# Designing a minibinder against a bacterial GIY-YIG domain

The surface this binder covers on its target, a bacterial GIY-YIG domain-containing protein, combines helices, strands and loops, with hydrophobic side chains lying among charged ones.

Target sequence: MAYSVYILKSKIDGNLYIGQTENISRRLEAHFEGHVKSTKNRRPLTLVHIEHFDSRSEAMRREKEIKRISSKDFKRRLRKRSFG

Starting design, a 79-residue minibinder: QESRLERKARQAAETYVKKGGSPKDELKMYGFAQMAYFRMIMAAGRSPDEEEFEEFFKFFKKFAKKFAKENGLDDDDDQ

Modelled complex:
């Protein structure tokens, strides 16, 4: 299928995790099951955003764009999404 | 009366319990709900909008508690 850029929100710290993968189903399961070291202790996590791309270079470019300061309002809106 | 999203999450949760998992494991139940939701979004081919995220979070909050109540042992008294 494609490459995905996804954004998770942590209930523990209220902050985002921005990632990119070519197998979104397996990657999300790994996050939710506690098999990803960088997010294991930040669970519960929730998926707050996902975008799909046909190429890795497009996904990498988008991931970098989201991590830049110019995307701060976009990220702030995502952080406001309630987990409960 | 059960939504399609709720039914999919329930099927995964019931499988987990049949394999010896606890119906009160909140982290697992959130995971099952999120995977069901994610698969629905992938079938639609788009990211959810703000209203869909709000509805999804309401579903999250209720699913884990409802499933534990329905699939825990008798909990009609104070436990």
């Amino acid at each position: 299928m494609a490459y995905s850029v996804y954004i998770l929100k942590s209930k523990i710290d209220g902050n985002l995790y921005i990632g990119q993968t070519e197998n979104i189903s397996r990657r999300l399961e790994a996050h939710f099951e506690g098999h990803v070291k960088s997010t294991k202790n930040r669970r519960p996590l929730t998926l707050v955003h996902i975008e799909h791309f046909d190429s890795r270079s497009e996904a990498m470019r988008r991931e970098k764009e989201i991590k830049r300061i110019s995307s701060k309002d976009f990220k702030r809106r995502l952080r406001k999404r309630s987990f409960g | 009366q059960e939504s399609r999203l709720e039914r999919k999450a329930r099927q995964a949760a019931e499988t987990y319990v049949k394999k010896g998992g606890s119906p009160k494991d909140e982290l697992k139940m959130y995971g099952f709900a999120q995977m069901a939701y994610f698969r629905m979004i992938m079938a639609a081919g788009r990211s959810p909008d703000e209203e869909e995220f709000e509805e999804f979070f309401k579903f999250f909050k209720k699913f884990a508690k409802k499933f534990a109540k329905e699939n825990g042992l008798d909990d009609d008294d104070d436990q």

Every structure and change in binding described here is a computational prediction, not an experimental observation. Each round makes substitutions in the parent, the best design so far, and is compared with it. The starting design has no reliably placed binding mode, so its contacts are unknown.

## The binder's second and third helices

Q: Round 1 makes Phe57Trp in the binder's third helix. What does a larger aromatic ring do?

A: The prediction is essentially unchanged, and the parent stays. Extra bulk here does not settle the binder onto the target.

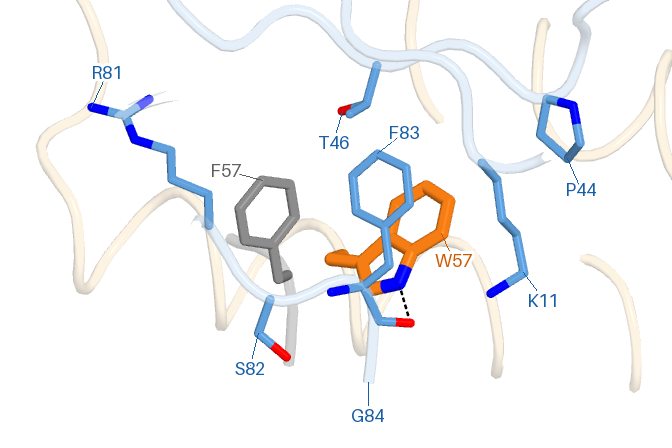
Phe57Trp near target Lys11, Pro44 and Phe83, with the old side chain gray, the new one orange and target residues blue. The close-ups each come from a single predicted structure, whose polar contacts are dashed; the text goes by what most predictions agree on, which may be fewer bonds.

Q: Round 2 pairs Gln34Met in the second helix with Glu50Asp in the third. How does the pair fare?

A: It underperforms in silico and is dropped. One substitution removes an amide and the other shortens an acid, but their effects cannot be separated.

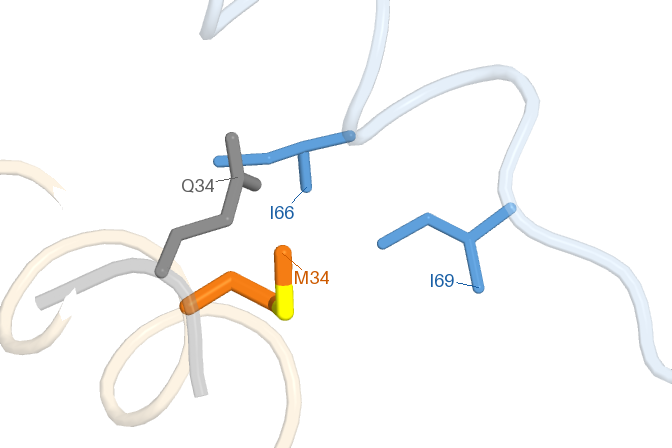
Gln34Met near target Ile66 and Ile69, with the old binder laid onto the new pose.

Q: Round 3 combines Leu27Phe in the second helix with Phe60Pro in the third. What follows?

A: The pair is computed to be unfavorable, and placement stays uncertain. Proline may disrupt the third helix, though either substitution could be responsible.

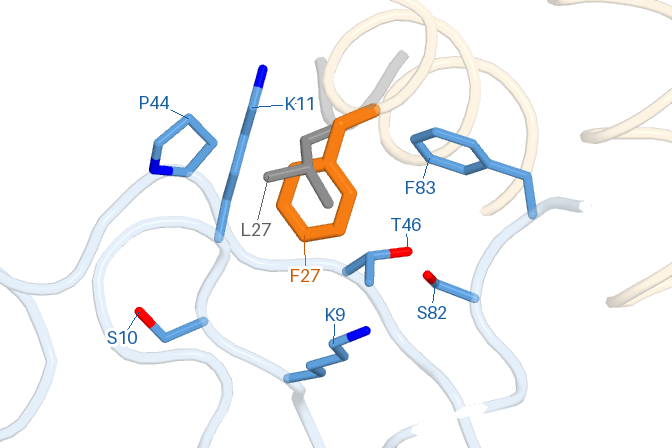
Leu27Phe near target Lys11, Pro44 and Thr46, with the old binder laid onto the new pose.

Q: Round 4 adds a hydroxyl in the third helix with Phe53Tyr. Does it matter?

A: The variant is about level with the parent in silico and is not kept. Tyr53 does hydrogen-bond to the backbone of target Leu47 and Val48 and rests against both and Arg81, yet these contacts bring no overall gain.

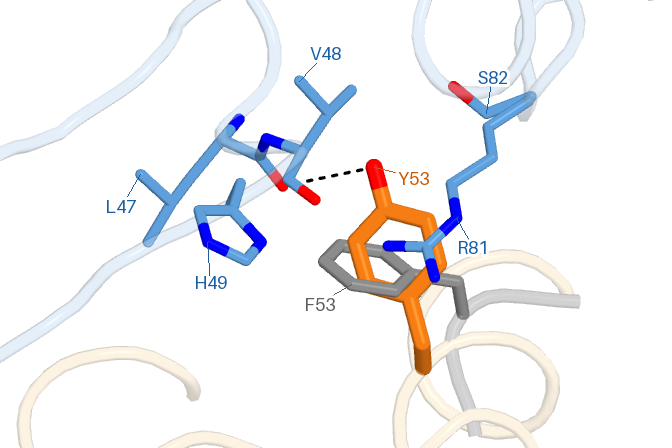
Phe53Tyr beside target Leu47, Val48 and Arg81.

Q: Round 5 trims a side chain with Gln34Ala. What is the effect?

A: This is computed to be unfavorable. Alanine suits helices, so the lost length or polarity may be the cause, though no dependable contacts confirm it.

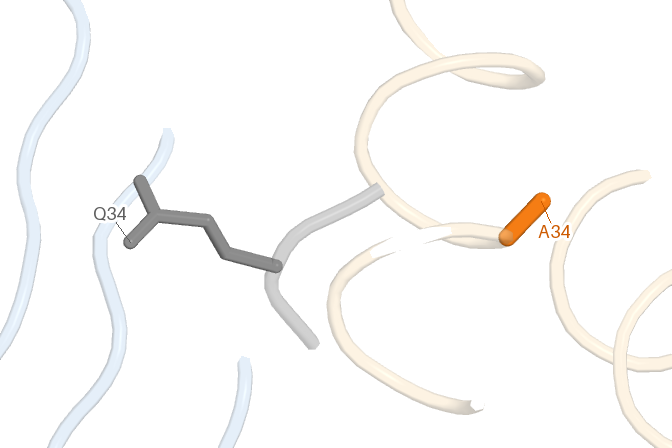
Gln34Ala, with the old binder laid onto the new pose and no target residue close enough to draw.

Q: Round 6 tries Gln34Leu. How does a larger hydrophobic residue compare?

A: It too underperforms in silico, with placement unresolved. Alanine and leucine both lack glutamine's amide, suggesting that this group matters.

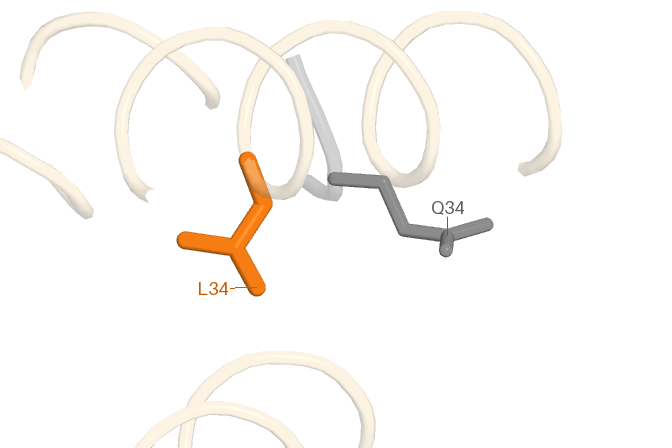
Gln34Leu, with the old binder laid onto the new pose and no target residue within drawing range.

Q: Round 7 exchanges a ring for a charge with Phe60Arg. What happens?

A: The exchange is computed to be unfavorable. Phe60 may help hold the binder's helices together, but the uncertain placement leaves that a guess.

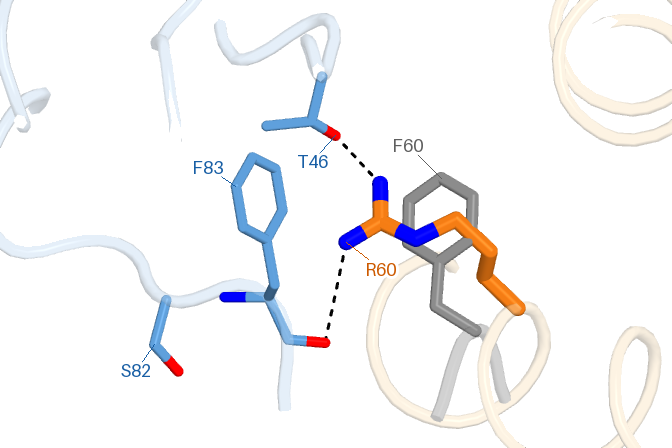
Phe60Arg near target Thr46, Ser82 and Phe83.

Q: Round 8 makes Gln34Met and Phe38Met, a helical turn apart. How do two flexible side chains fare?

A: They underperform in silico, so the starting design remains the parent. This fits the other replacements of Gln34, although Met38 may contribute.

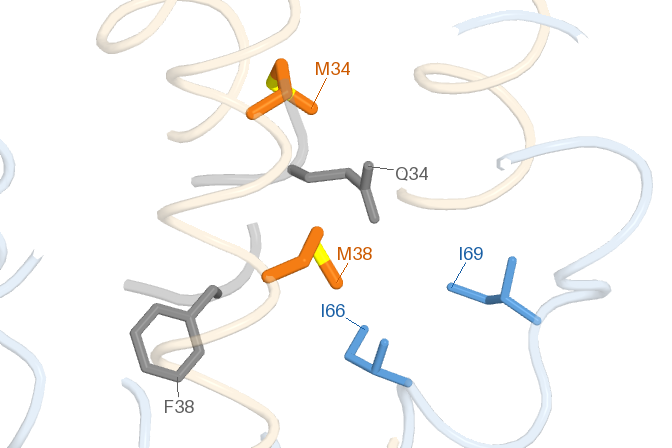
Phe38Met and Gln34Met near target Ile66 and Ile69, with the old binder laid onto the new pose.

Q: Round 9 combines Lys24Arg, in a loop, with Phe38Leu. What results?

A: The modelled interface improves greatly, and both substitutions pass into the new parent. The binder now has a defined position, with Leu38 against target Phe32 and Leu47, while Arg24 makes no lasting target contact. Leucine suits that hydrophobic patch, but neither substitution can be credited alone.

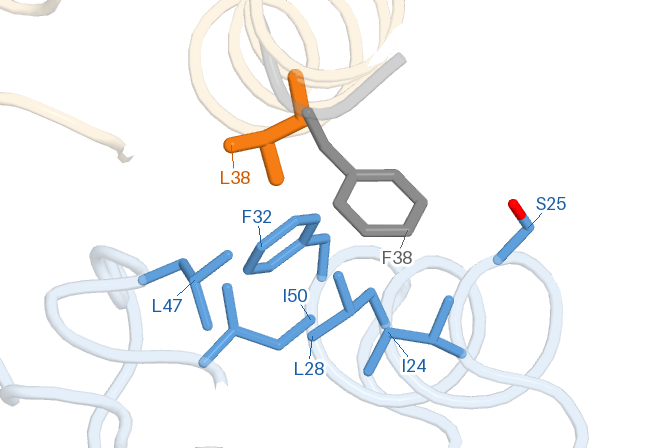
Phe38Leu among target Leu28, Phe32, Leu47 and Ile50.

Q: Round 10 makes Phe56Leu, at a third-helix residue with no persistent target contact. What changes?

A: The modelled interface deteriorates sharply, and the variant is discarded. Leu56 also stays off the target, but the binder shifts. Its Pro48 gains contact with target Ile50, while its Tyr30 loses target Lys11 and Thr46, and its Gln34 stops resting on Thr46. Phe56 probably supports the binding face from within.

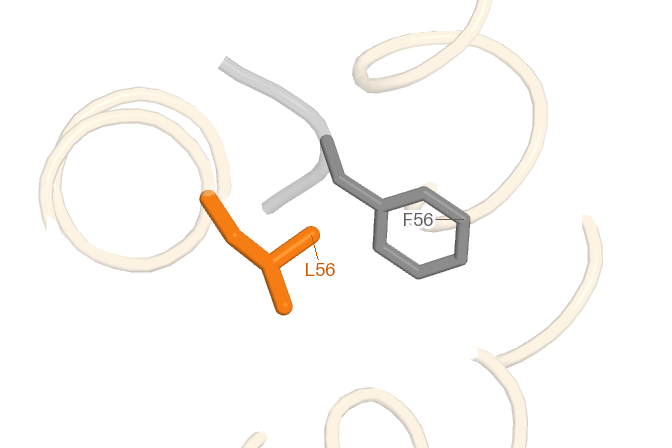
Phe56Leu, with no target residue near enough to draw.

## Around the target's Leu28, Leu47 and His52

Q: Binder Met42, in the second helix, only grazes target Leu47 and Ile50. What does Met42Glu do in round 11?

A: The modelled interface improves, and Glu42 is carried forward. It hydrogen-bonds to target His52, plausibly a better use of this position than a marginal hydrophobic contact. Binder Pro48 also gains target His49, while Leu38 loses target Phe32.

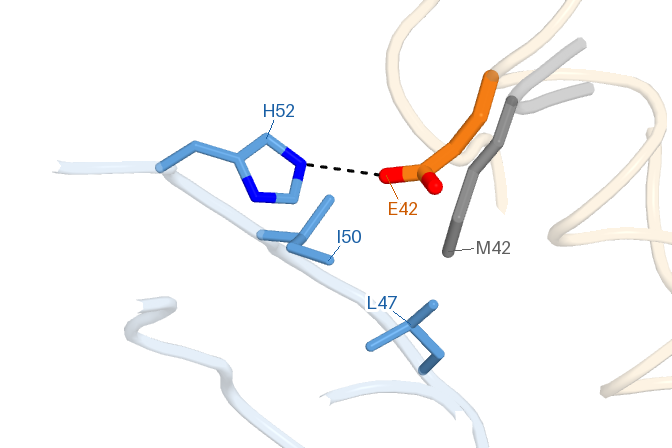
Met42Glu beside target Leu47, Ile50 and His52.

Q: Binder Leu38 now just brushes target Leu28, Leu47 and Ile50, and Glu42 bonds to His52. How do Leu38Arg and Glu42Lys fare in round 12?

A: They are computed to be strongly unfavorable and are dropped. The binder loses its defined position. A charge facing a hydrophobic patch and the loss of histidine's partner could each contribute.

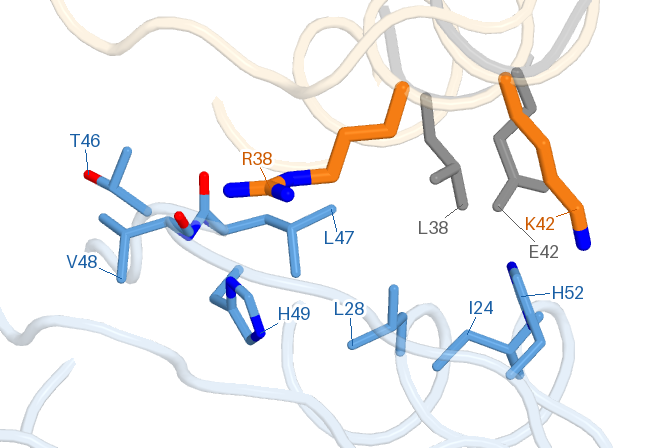
Leu38Arg and Glu42Lys near target Leu28, Leu47 and His52, with the variant laid onto the earlier design's pose.

Q: Round 13 returns that lightly engaged leucine to its original identity with Leu38Phe. What follows?

A: The variant outperforms in silico and becomes the parent. Phe38 lies against target Ile24, Ser25, Leu28 and Leu47, apparently filling space that leucine leaves empty. With Arg24 and Glu42 present, the binder does not need leucine here to hold its position.

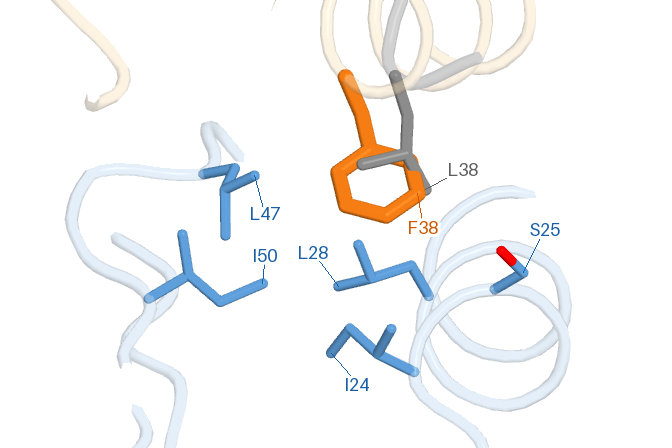
Leu38Phe among target Ile24, Ser25, Leu28 and Leu47.

## Along the target's Lys9, Lys11 and Thr46

Q: Binder Glu54, in the third helix, forms a salt bridge with target Lys11. What does Glu54Lys do in round 14?

A: It is computed to be roughly neutral, and the parent stays. Lys54 touches target Gly84 instead, so the bridge either contributes little or is offset by this contact.

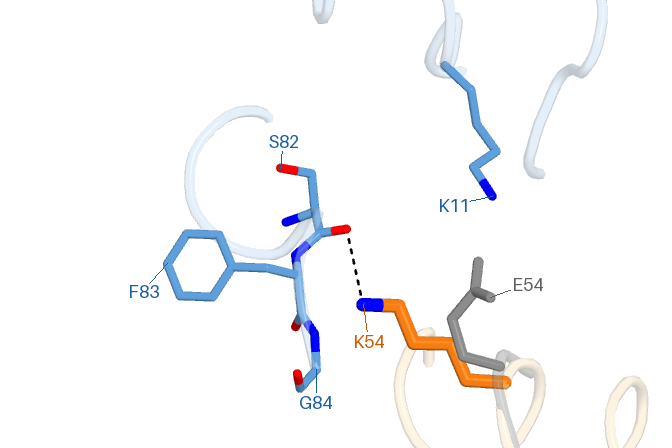
Glu54Lys near target Lys11, Phe83 and Gly84.

Q: Binder Tyr30, in the second helix, rests on target Lys11 and Pro44 and hydrogen-bonds to Thr46. What does Tyr30Phe change in round 15?

A: The modelled interface holds about steady, and the substitution is not adopted. Phe30 keeps both ring contacts without the hydrogen bond, suggesting that the hydroxyl is dispensable.

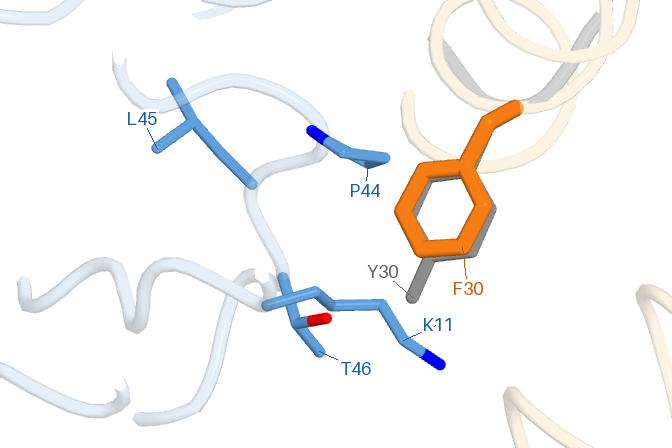
Tyr30Phe beside target Lys11, Pro44 and Thr46.

Q: Binder Gly31 skims target Phe32, while Gln34 contacts Phe32 and Thr46 and hydrogen-bonds to the Leu47 backbone. How do Gly31Ser and Gln34Asn fare in round 16?

A: The modelled interface deteriorates, and both are dropped. Ser31 touches target Phe32 and bonds to its backbone, and binder Phe53 gains target Thr46. Asn34 keeps Phe32 but loses Thr46 and bonds to the Leu45 backbone instead. The shorter amide may not reach Leu47, though serine could share responsibility.

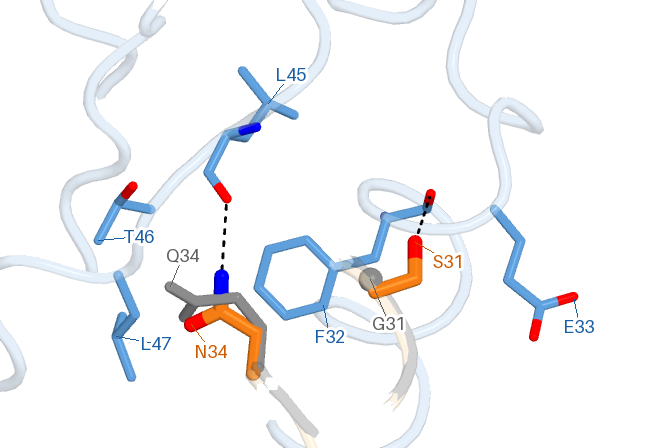
Gln34Asn and Gly31Ser near target Phe32, Leu45, Thr46 and Leu47.

Q: Binder Pro48, in a loop, lies along target Leu47 through Ile50, while Glu50 touches Val48 and forms a salt bridge with Lys9. What do Pro48Asp and Glu50Val do in round 17?

A: The variant underperforms severely in silico and can no longer be placed reliably. It gives up both a rigid nonpolar contact and a charge pair, and their shares are unknown.

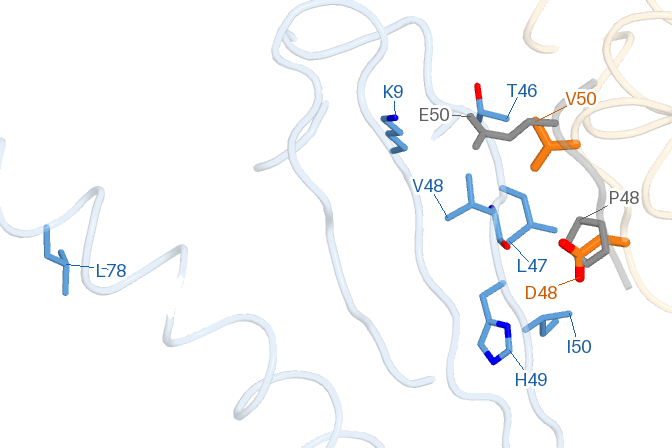
Glu50Val and Pro48Asp near target Lys9, Val48, His49 and Ile50.

Q: Round 18 makes Gln34Val and Phe38Ser, at the residues reaching the target's Leu47 backbone and Leu28 patch, respectively. What results?

A: The pair is computed to be highly unfavorable, leaving no defined binding mode. Valine's side chain cannot hydrogen-bond and serine offers little hydrophobic surface, so both anchors are probably lost.

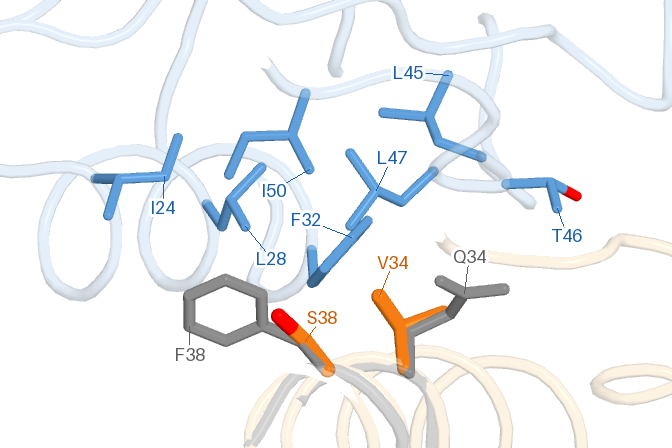
Gln34Val and Phe38Ser near target Leu28, Phe32 and Leu47, with the variant laid onto the earlier design's pose.

Q: Round 19 makes Glu50Lys alone, at the residue paired with target Lys9 and touching Val48. What is the effect?

A: The modelled interface deteriorates greatly, and the parent stays. Lys50 sits close to Lys9, likely turning attraction into repulsion. Unlike position 54, this site does not tolerate charge reversal.

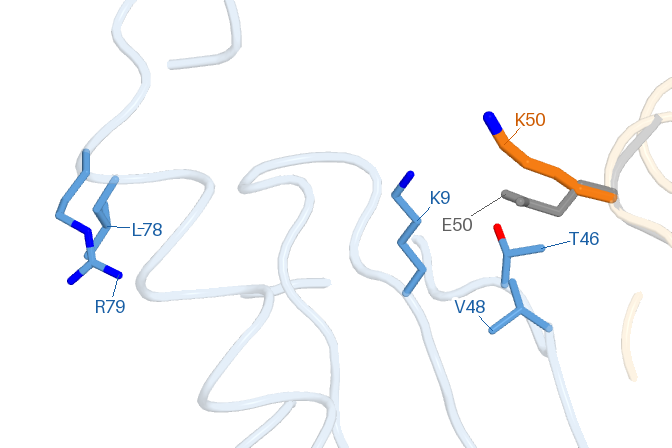
Glu50Lys near target Lys9, Thr46 and Val48.

## The whole interface

The best design comes from round 13. It differs from the start only by Lys24Arg and Met42Glu, yet greatly outperforms it in silico and has a confidently modelled interface.

Final design: QESRLERKARQAAETYVKKGGSPRDELKMYGFAQMAYFRMIEAAGRSPDEEEFEEFFKFFKKFAKKFAKENGLDDDDDQ

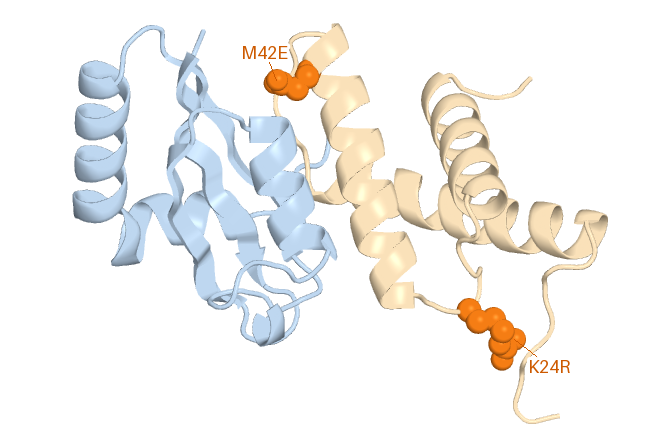
The final complex, with the target pale blue, the binder pale orange and side chains that differ from the start as orange spheres.

The predictions favor an aromatic ring at binder position 38 against the target's Leu28 and Leu47 patch, and glutamine at 34 reaching the Leu47 backbone. They also favor glutamates at 42 and 50, facing target His52 and Lys9. Binder Pro48 covers target Leu47 through Ile50, though it is never varied alone. Untested or unisolated contacts include binder Met35 on the target helix around Leu28, Leu27 on target Arg43 and Pro44, and Glu51 on target Phe83.

At binder position 30 either tyrosine or phenylalanine serves, and the charge at 54 appears flexible. The predictions argue against a positive charge at 50, replacing Gln34, small or charged residues at 38 (tested only in pairs), and shrinking Phe56, which seems to shape the interface without touching the target.